Scientist: How does a helical binder grip a surface where prolines and a leucine lie among histidines and charged arginines? It has to cover nonpolar groups without leaving polar ones stranded. The target is a head-tail adaptor protein from Actinomycetes, and the design is a 70-residue minibinder.

The target sequence: MDSLVVLRPRMTVDRYSSVEKPDWTLPPERITVPFLVSVQPLSSSEDGPERPAVTTTWRLLTPPGRDLDLRSVDRVEVNGEMTMSVVGDVARYRAGAPGRVHHVRAALERVAG

The starting binder: SALERIYRRFVRLVREALRWFVREVRRATSPRGVRELTDYLAEFLSALVPAFVREVRREIRRQLRRRFHQ

Co-folded model of the target and the binder:
């Protein structure tokens, strides 16, 4: 189980697209998550000689019954050591309880340095 | 001791997950919801065991280094 800080970027509006986008040149909001989460590496897989080696992709799972306001634009700091960005959408599961999230799942990758 | 703390945390996480699961199954309104809860429980518990083993191995290595090295 791992400690987590959500790094929420400041958003700026792109004049040409009118779409908000993250601005990582500004200091992000740091949101300390008050519970431990599971952050595990995904195994490398090679499906043939023509594919590159699989990079480090990680999976985040919240503990049972815990919601997390994690957004696809966010980054996370894991154990105060490693910074990762969210890959794709954040999945929220509401099995059997309307409007209540019973866990959150997200894919992560290391921020390129 | 650090090993006792690692063990107690692991036991607590397992107990909390099982208590949560029983509660949510009682509240479930569909078979799909029960399957989703079961799949998640299995995935979460499957993640706990390797994490616990890694923590125990790391702590044992640290104690051996302290005992036999400066």
């Amino acid at each position: 189980m791992d400690s987590l800080v959500v790094l929420r970027p400041r958003m700026t509006v792109d004049r040409y697209s009118s779409v908000e986008k993250p601005d990582w040149t500004l200091p992000p909001e740091r949101i300390t998550v008050p519970f431990l989460v599971s952050v595990q590496p995904l195994s490398s897989s090679e499906d043939g000689p023509e594919r590159p080696a699989v990079t480090t992709t990680w999976r985040l799972l919240t503990p049972p019954g815990r919601d997390l306001d994690l957004r696809s634009v966010d980054r996370v700091e894991v154990n105060g050591e490693m910074t990762m960005s969210v890959v794709g959408d954040v999945a929220r599961y509401r099995a059997g309880a309307p409007g209540r999230v019973h866990h959150v799942r997200a894919a992560l990758e290391r921020v390129a340095g | 001791s650090a090993l006792e703390r690692i063990y107690r945390r692991f036991v607590r996480l397992v107990r909390e997950a099982l208590r949560w699961f029983v509660r949510e199954v009682r509240r479930a309104t569909s078979p799909r919801g029960v399957r989703e809860l079961t799949d998640y429980l299995a995935e979460f518990l499957s993640a706990l065991v390797p994490a616990f083993v890694r923590e125990v191995r790391r702590e044992i290595r640290r104690q051996l280094r302290r005992r036999f090295h400066q």

Colleague: All the structures and binding effects here are computed, and would take experiments to confirm. On binder helix 1, W20 rests against target P64 and H102, and E24 pairs with target R100. On helix 2, Y40 hydrogen-bonds to the backbone of target T62, E43 forms salt bridges with target R59 and R105, and F44 covers target M1, P63 and P64. Each step builds on the incumbent, the best design so far.

Scientist: With E24D, R27A and E43R together, is predicted binding tightened or loosened?

Colleague: Loosened, by the look of it. The substitutions shorten the acid paired with target R100, remove a positive charge near that arginine, and reverse the charge facing target R59 and R105. Repulsion from the reversal is plausible, but there is no reliable bound structure, and no single substitution can take the blame.

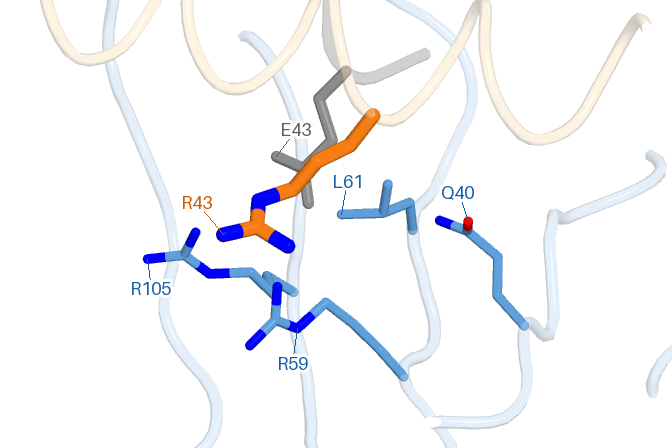
E43R near target Q40, R59, L61 and R105, with the old side chain gray, the new one orange and target residues blue. Here and below, any dashes link polar atoms that lie close in one sampled model; the text counts only contacts that most of the models share.

Scientist: Would E43K alone bind better or worse than the incumbent?

Colleague: Worse, the prediction says. Glutamate pairs with target R59 and R105 and leans on L61, whereas the lysine variant cannot be placed with confidence. A positive charge probably suits those arginines poorly.

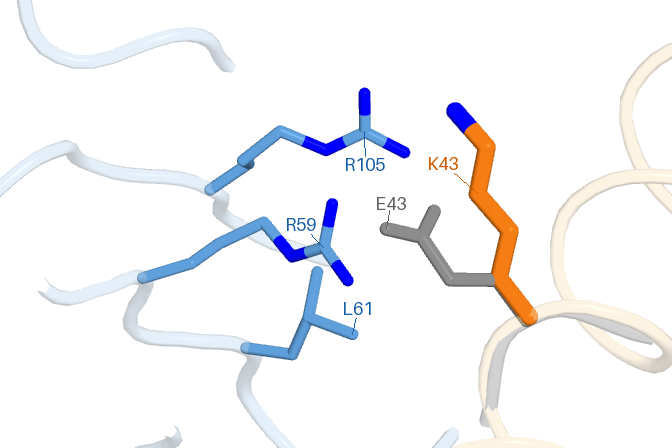
E43K laid onto the earlier design's pose, beside target R59, L61 and R105.

Scientist: How does W20F stack up against the incumbent?

Colleague: Behind it in predicted binding. Phenylalanine is still aromatic, but its smaller ring may cover target P64 and H102 less fully than tryptophan does. Its actual contacts are uncertain.

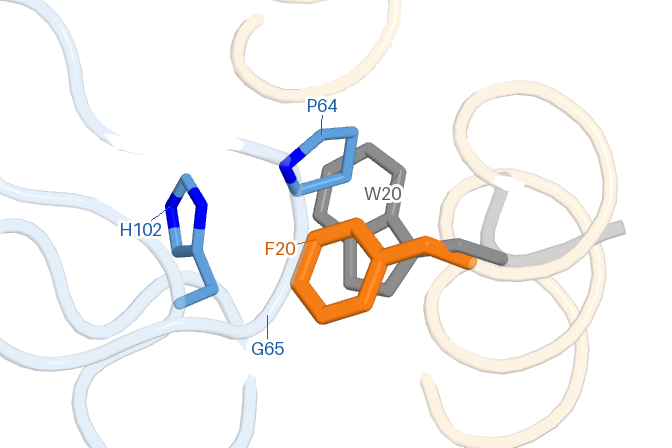
W20F superimposed on the earlier design's pose, with target P64, G65 and H102.

Scientist: Is the binder improved by L37F?

Colleague: It appears not; computed binding is about the same. On helix 2, leucine touches target A95 and H102, and phenylalanine reaches G96 as well. The larger side chain seems to fit without benefit, so leucine stays.

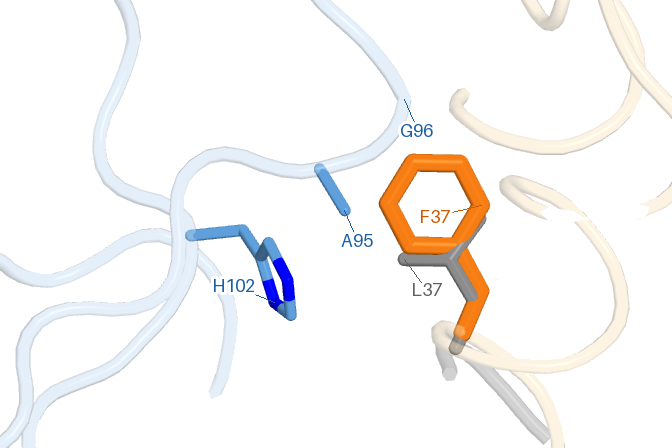
L37F with target A95, G96 and H102.

Scientist: Characterise the binding outcome of F44K.

Colleague: Impaired binding is predicted. Phenylalanine lies against target M1, P63 and P64, while the lysine variant has no dependable bound arrangement. That largely nonpolar patch presumably offers a charged group little in exchange for its water.

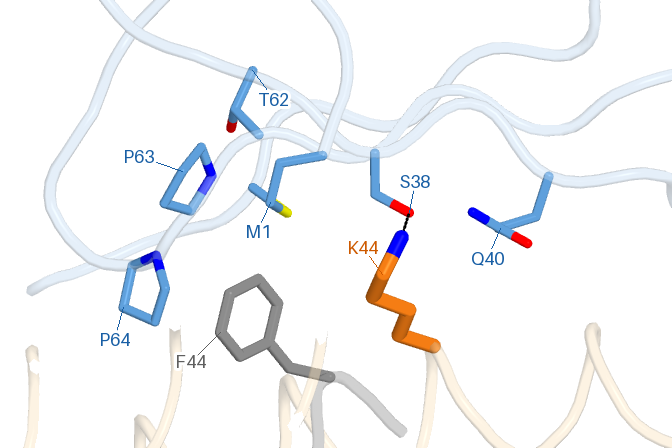
F44K among target M1, S38, Q40, T62, P63 and P64.

Scientist: Quick sanity check on W20R: gain, loss, or wash?

Colleague: A predicted loss, with no trustworthy placement on the target. Arginine is long and has a flat tip, but lacks tryptophan's broad nonpolar face. Together with W20F, this suggests that target P64 and H102 favor the full indole ring. The starting design remains the incumbent.

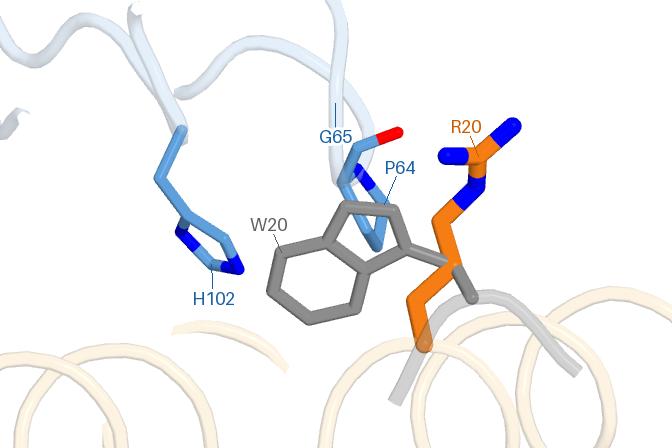
W20R beside target P64, G65 and H102.

Scientist: Does F44W tighten or loosen binding?

Colleague: It tightens it, as modelled. Tryptophan keeps the contacts with target M1, P63 and P64 and extends to S38, L61 and T62. Broader aromatic coverage probably helps, which also fits lysine's poor showing here. F44W is carried forward.

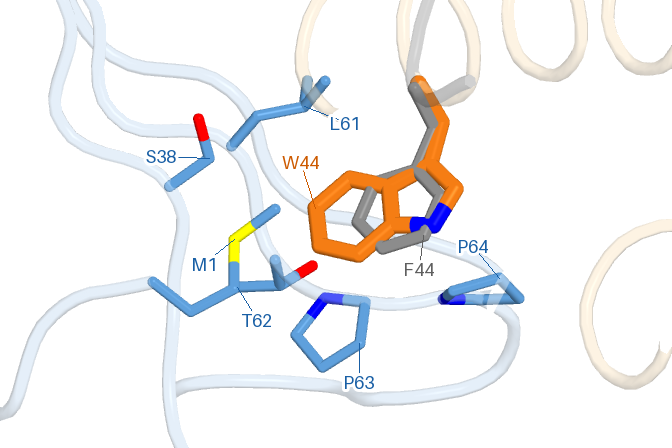
F44W with target M1, S38, L61, T62, P63 and P64.

Scientist: Would the A28Y variant bind the target better or worse than the incumbent?

Colleague: Worse than the incumbent, by prediction. Alanine, in a binder loop, only grazes target G96. Tyrosine settles against target A95, while binder E43 loses its packing against target R59. Those shifts don't clearly explain the decline. Alanine stays.

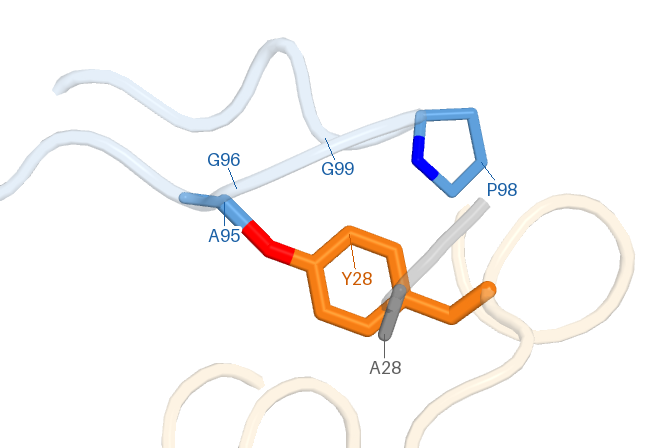
A28Y near target A95, G96, P98 and G99.

Scientist: Where does E36Y stand against the incumbent?

Colleague: Behind it on computed binding. In the incumbent, this helix 2 glutamate just brushes target R94 and A95. Tyrosine lies against target Y93 and H103 and hydrogen-bonds to the latter, and binder Y40 gains a hydrogen bond to the backbone of target P63. The richer contacts leave the result unexplained, and the substitution is dropped.

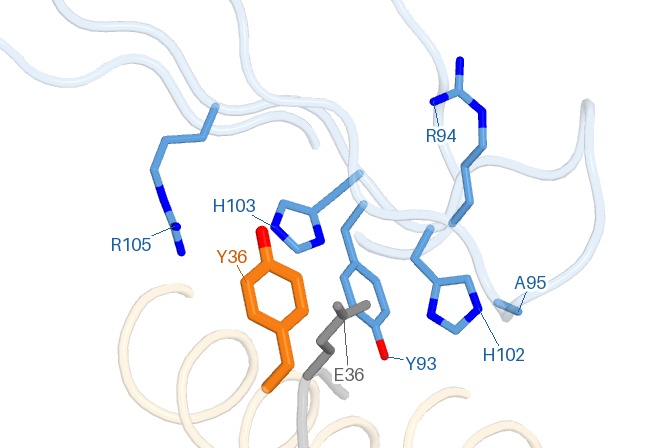
E36Y among target Y93, R94, A95, H102, H103 and R105.

Scientist: Do A47H, P50Y and A51S together improve the binder?

Colleague: It appears so; predicted binding strengthens. All lie on helix 2. Histidine keeps alanine's backbone hydrogen bond to target Q40, adds a hydrogen bond to target S38, and nestles against S38, Q40, R59 and L61. Proline has no persistent target contact, whereas tyrosine meets target Q40 and P41. Serine replaces a glancing touch on target Q40 with a hydrogen bond to the backbone of target M1.

Elsewhere, packing is lost between binder W20 and target G65, and between binder E43 and target R59. The new rings and polar groups may outweigh that by matching these partly polar strands, and removing proline may steady the helix. All three are carried forward, with no way to divide the credit.

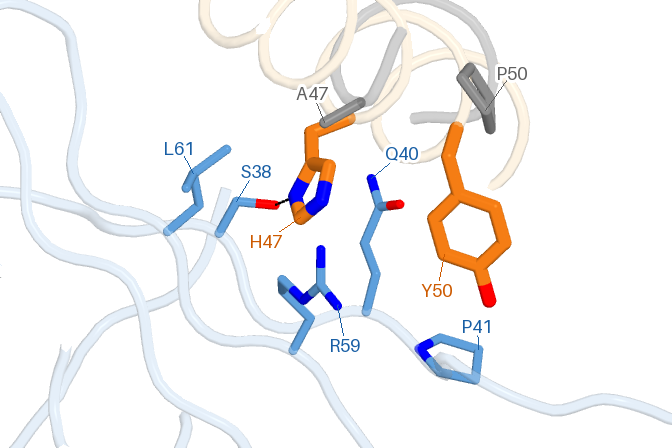
A47H and P50Y with target S38, Q40, P41, R59 and L61.

Scientist: Characterise what R8E does to binding.

Colleague: It is essentially unchanged in the prediction. Neither side chain at this helix 1 position steadily touches the target, which may be why reversing the charge matters little. Binder L37 picks up contact with target A95, but the incumbent stands.

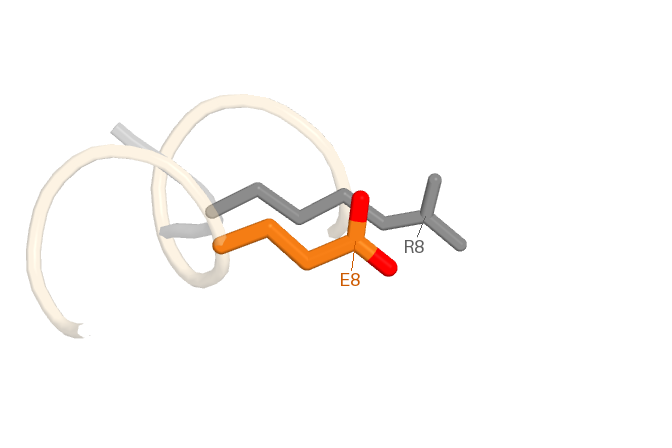
R8E, with no target residue close enough to be drawn.

Scientist: And R27L: gain, loss, or wash?

Colleague: A wash, as computed. Arginine on helix 1 sits near the like charge of target R100, which leucine scarcely reaches. Removing the charge brings no evident benefit, so any repulsion is probably mild. Arginine stays.

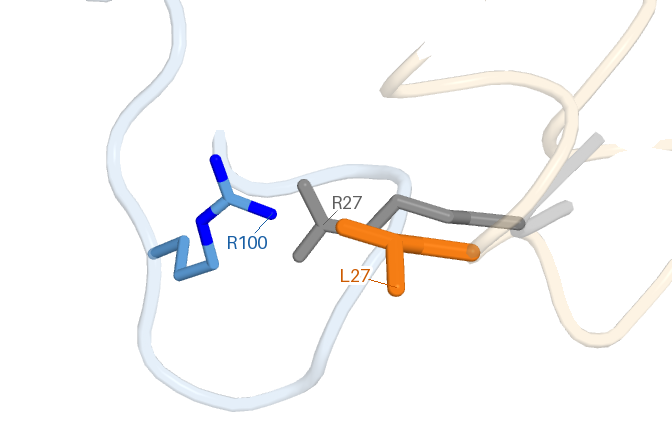
R27L beside target R100.

Scientist: With L13R, is binding tightened or loosened?

Colleague: Tightened, going by the prediction. In the incumbent, this helix 1 leucine only skims target M1. Arginine packs against it, and binder W20 regains contact with target G65. The longer side chain may supply the reach, since no new salt bridge appears. L13R joins the incumbent.

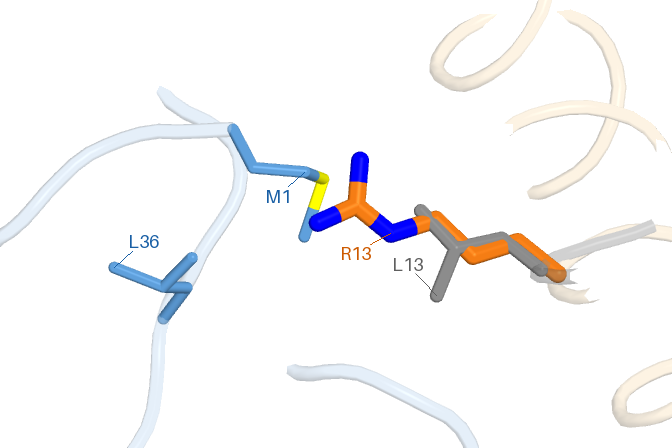
L13R near target M1 and L36.

Scientist: Would the E43A variant bind better or worse?

Colleague: Far worse, according to the prediction. Alanine gives up the salt bridges to target R59 and R105 and hardly reaches R59 or L61. Binder H47 also loses its backbone hydrogen bond to target Q40 and its packing against target R59 and L61. New contacts from binder E36 to target Y93, and binder H47 to target M1, evidently don't compensate. The glutamate may help seat this stretch of helix.

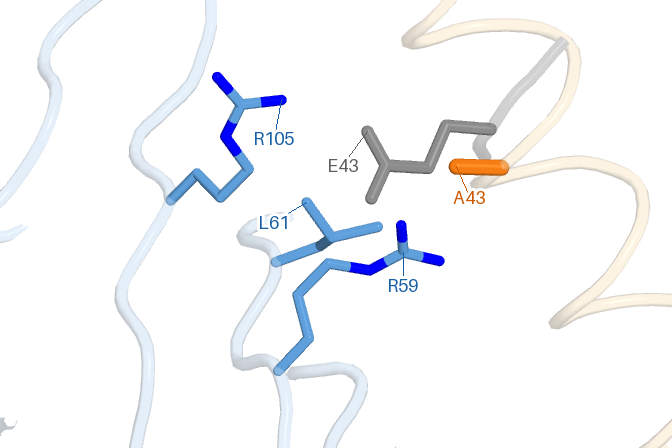
E43A with target R59, L61 and R105.

Scientist: How does E43I compare with the incumbent?

Colleague: Behind it in expected affinity. Isoleucine keeps the packing against target L61 but cannot form salt bridges, and binder H47 trades packing against target R59 for a hydrogen bond to it. The decline is milder than with alanine, suggesting that bulk does part of the job. With lysine also unfavorable, negative charge seems to supply the rest, and glutamate stays.

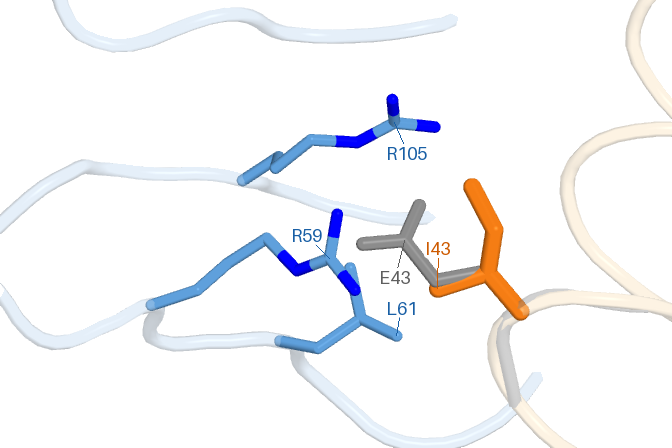
E43I with target R59, L61 and R105.

Scientist: Is the binder improved by R27Q?

Colleague: It appears not; modelled binding holds about level. Glutamine replaces the like-charge encounter with a hydrogen bond to target R100. As with leucine, the outcome hardly shifts, perhaps because water screens charges and competes for hydrogen bonds here. The incumbent is kept.

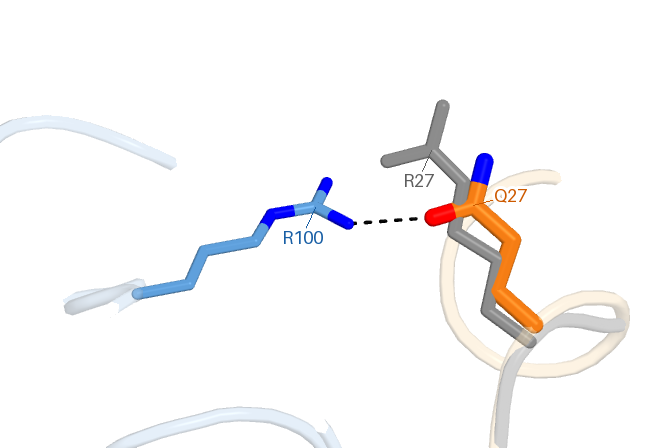
R27Q beside target R100.

Scientist: Which design comes out best overall?

Colleague: The one carrying L13R, F44W, A47H, P50Y and A51S. It is predicted to bind far better than the start, with a confidently modelled interface.

Its sequence: SALERIYRRFVRRVREALRWFVREVRRATSPRGVRELTDYLAEWLSHLVYSFVREVRREIRRQLRRRFHQ

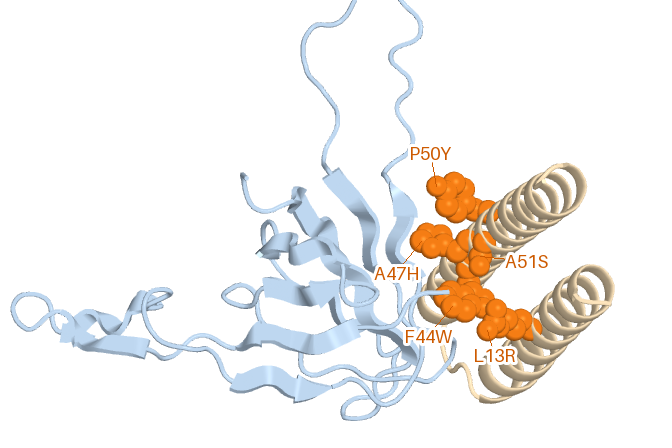
The final complex, with the target pale blue, the binder pale orange and side chains that differ from the start as orange spheres.

Scientist: So what does this target want from a binder?

Colleague: The predictions favor glutamate at binder position 43, facing target R59 and R105, and tryptophans at binder positions 20 and 44, around the target loop containing P64. They favor arginine at 13, reaching target M1, and binder H47, Y50 and S51 as a group, mixing rings with hydrogen bonds. Binder Y40 bonds to the target backbone, and binder E24 and R54 pair with target R100 and D2 respectively, though no step isolates their worth.

The substitutions tried at binder positions 8, 27 and 37 make little predicted difference. The predictions argue against removing or reversing the charge at 43, replacing W20 with a smaller ring or a positive charge, putting lysine at 44, and adding tyrosine at 28 or 36, even though it makes new contacts there.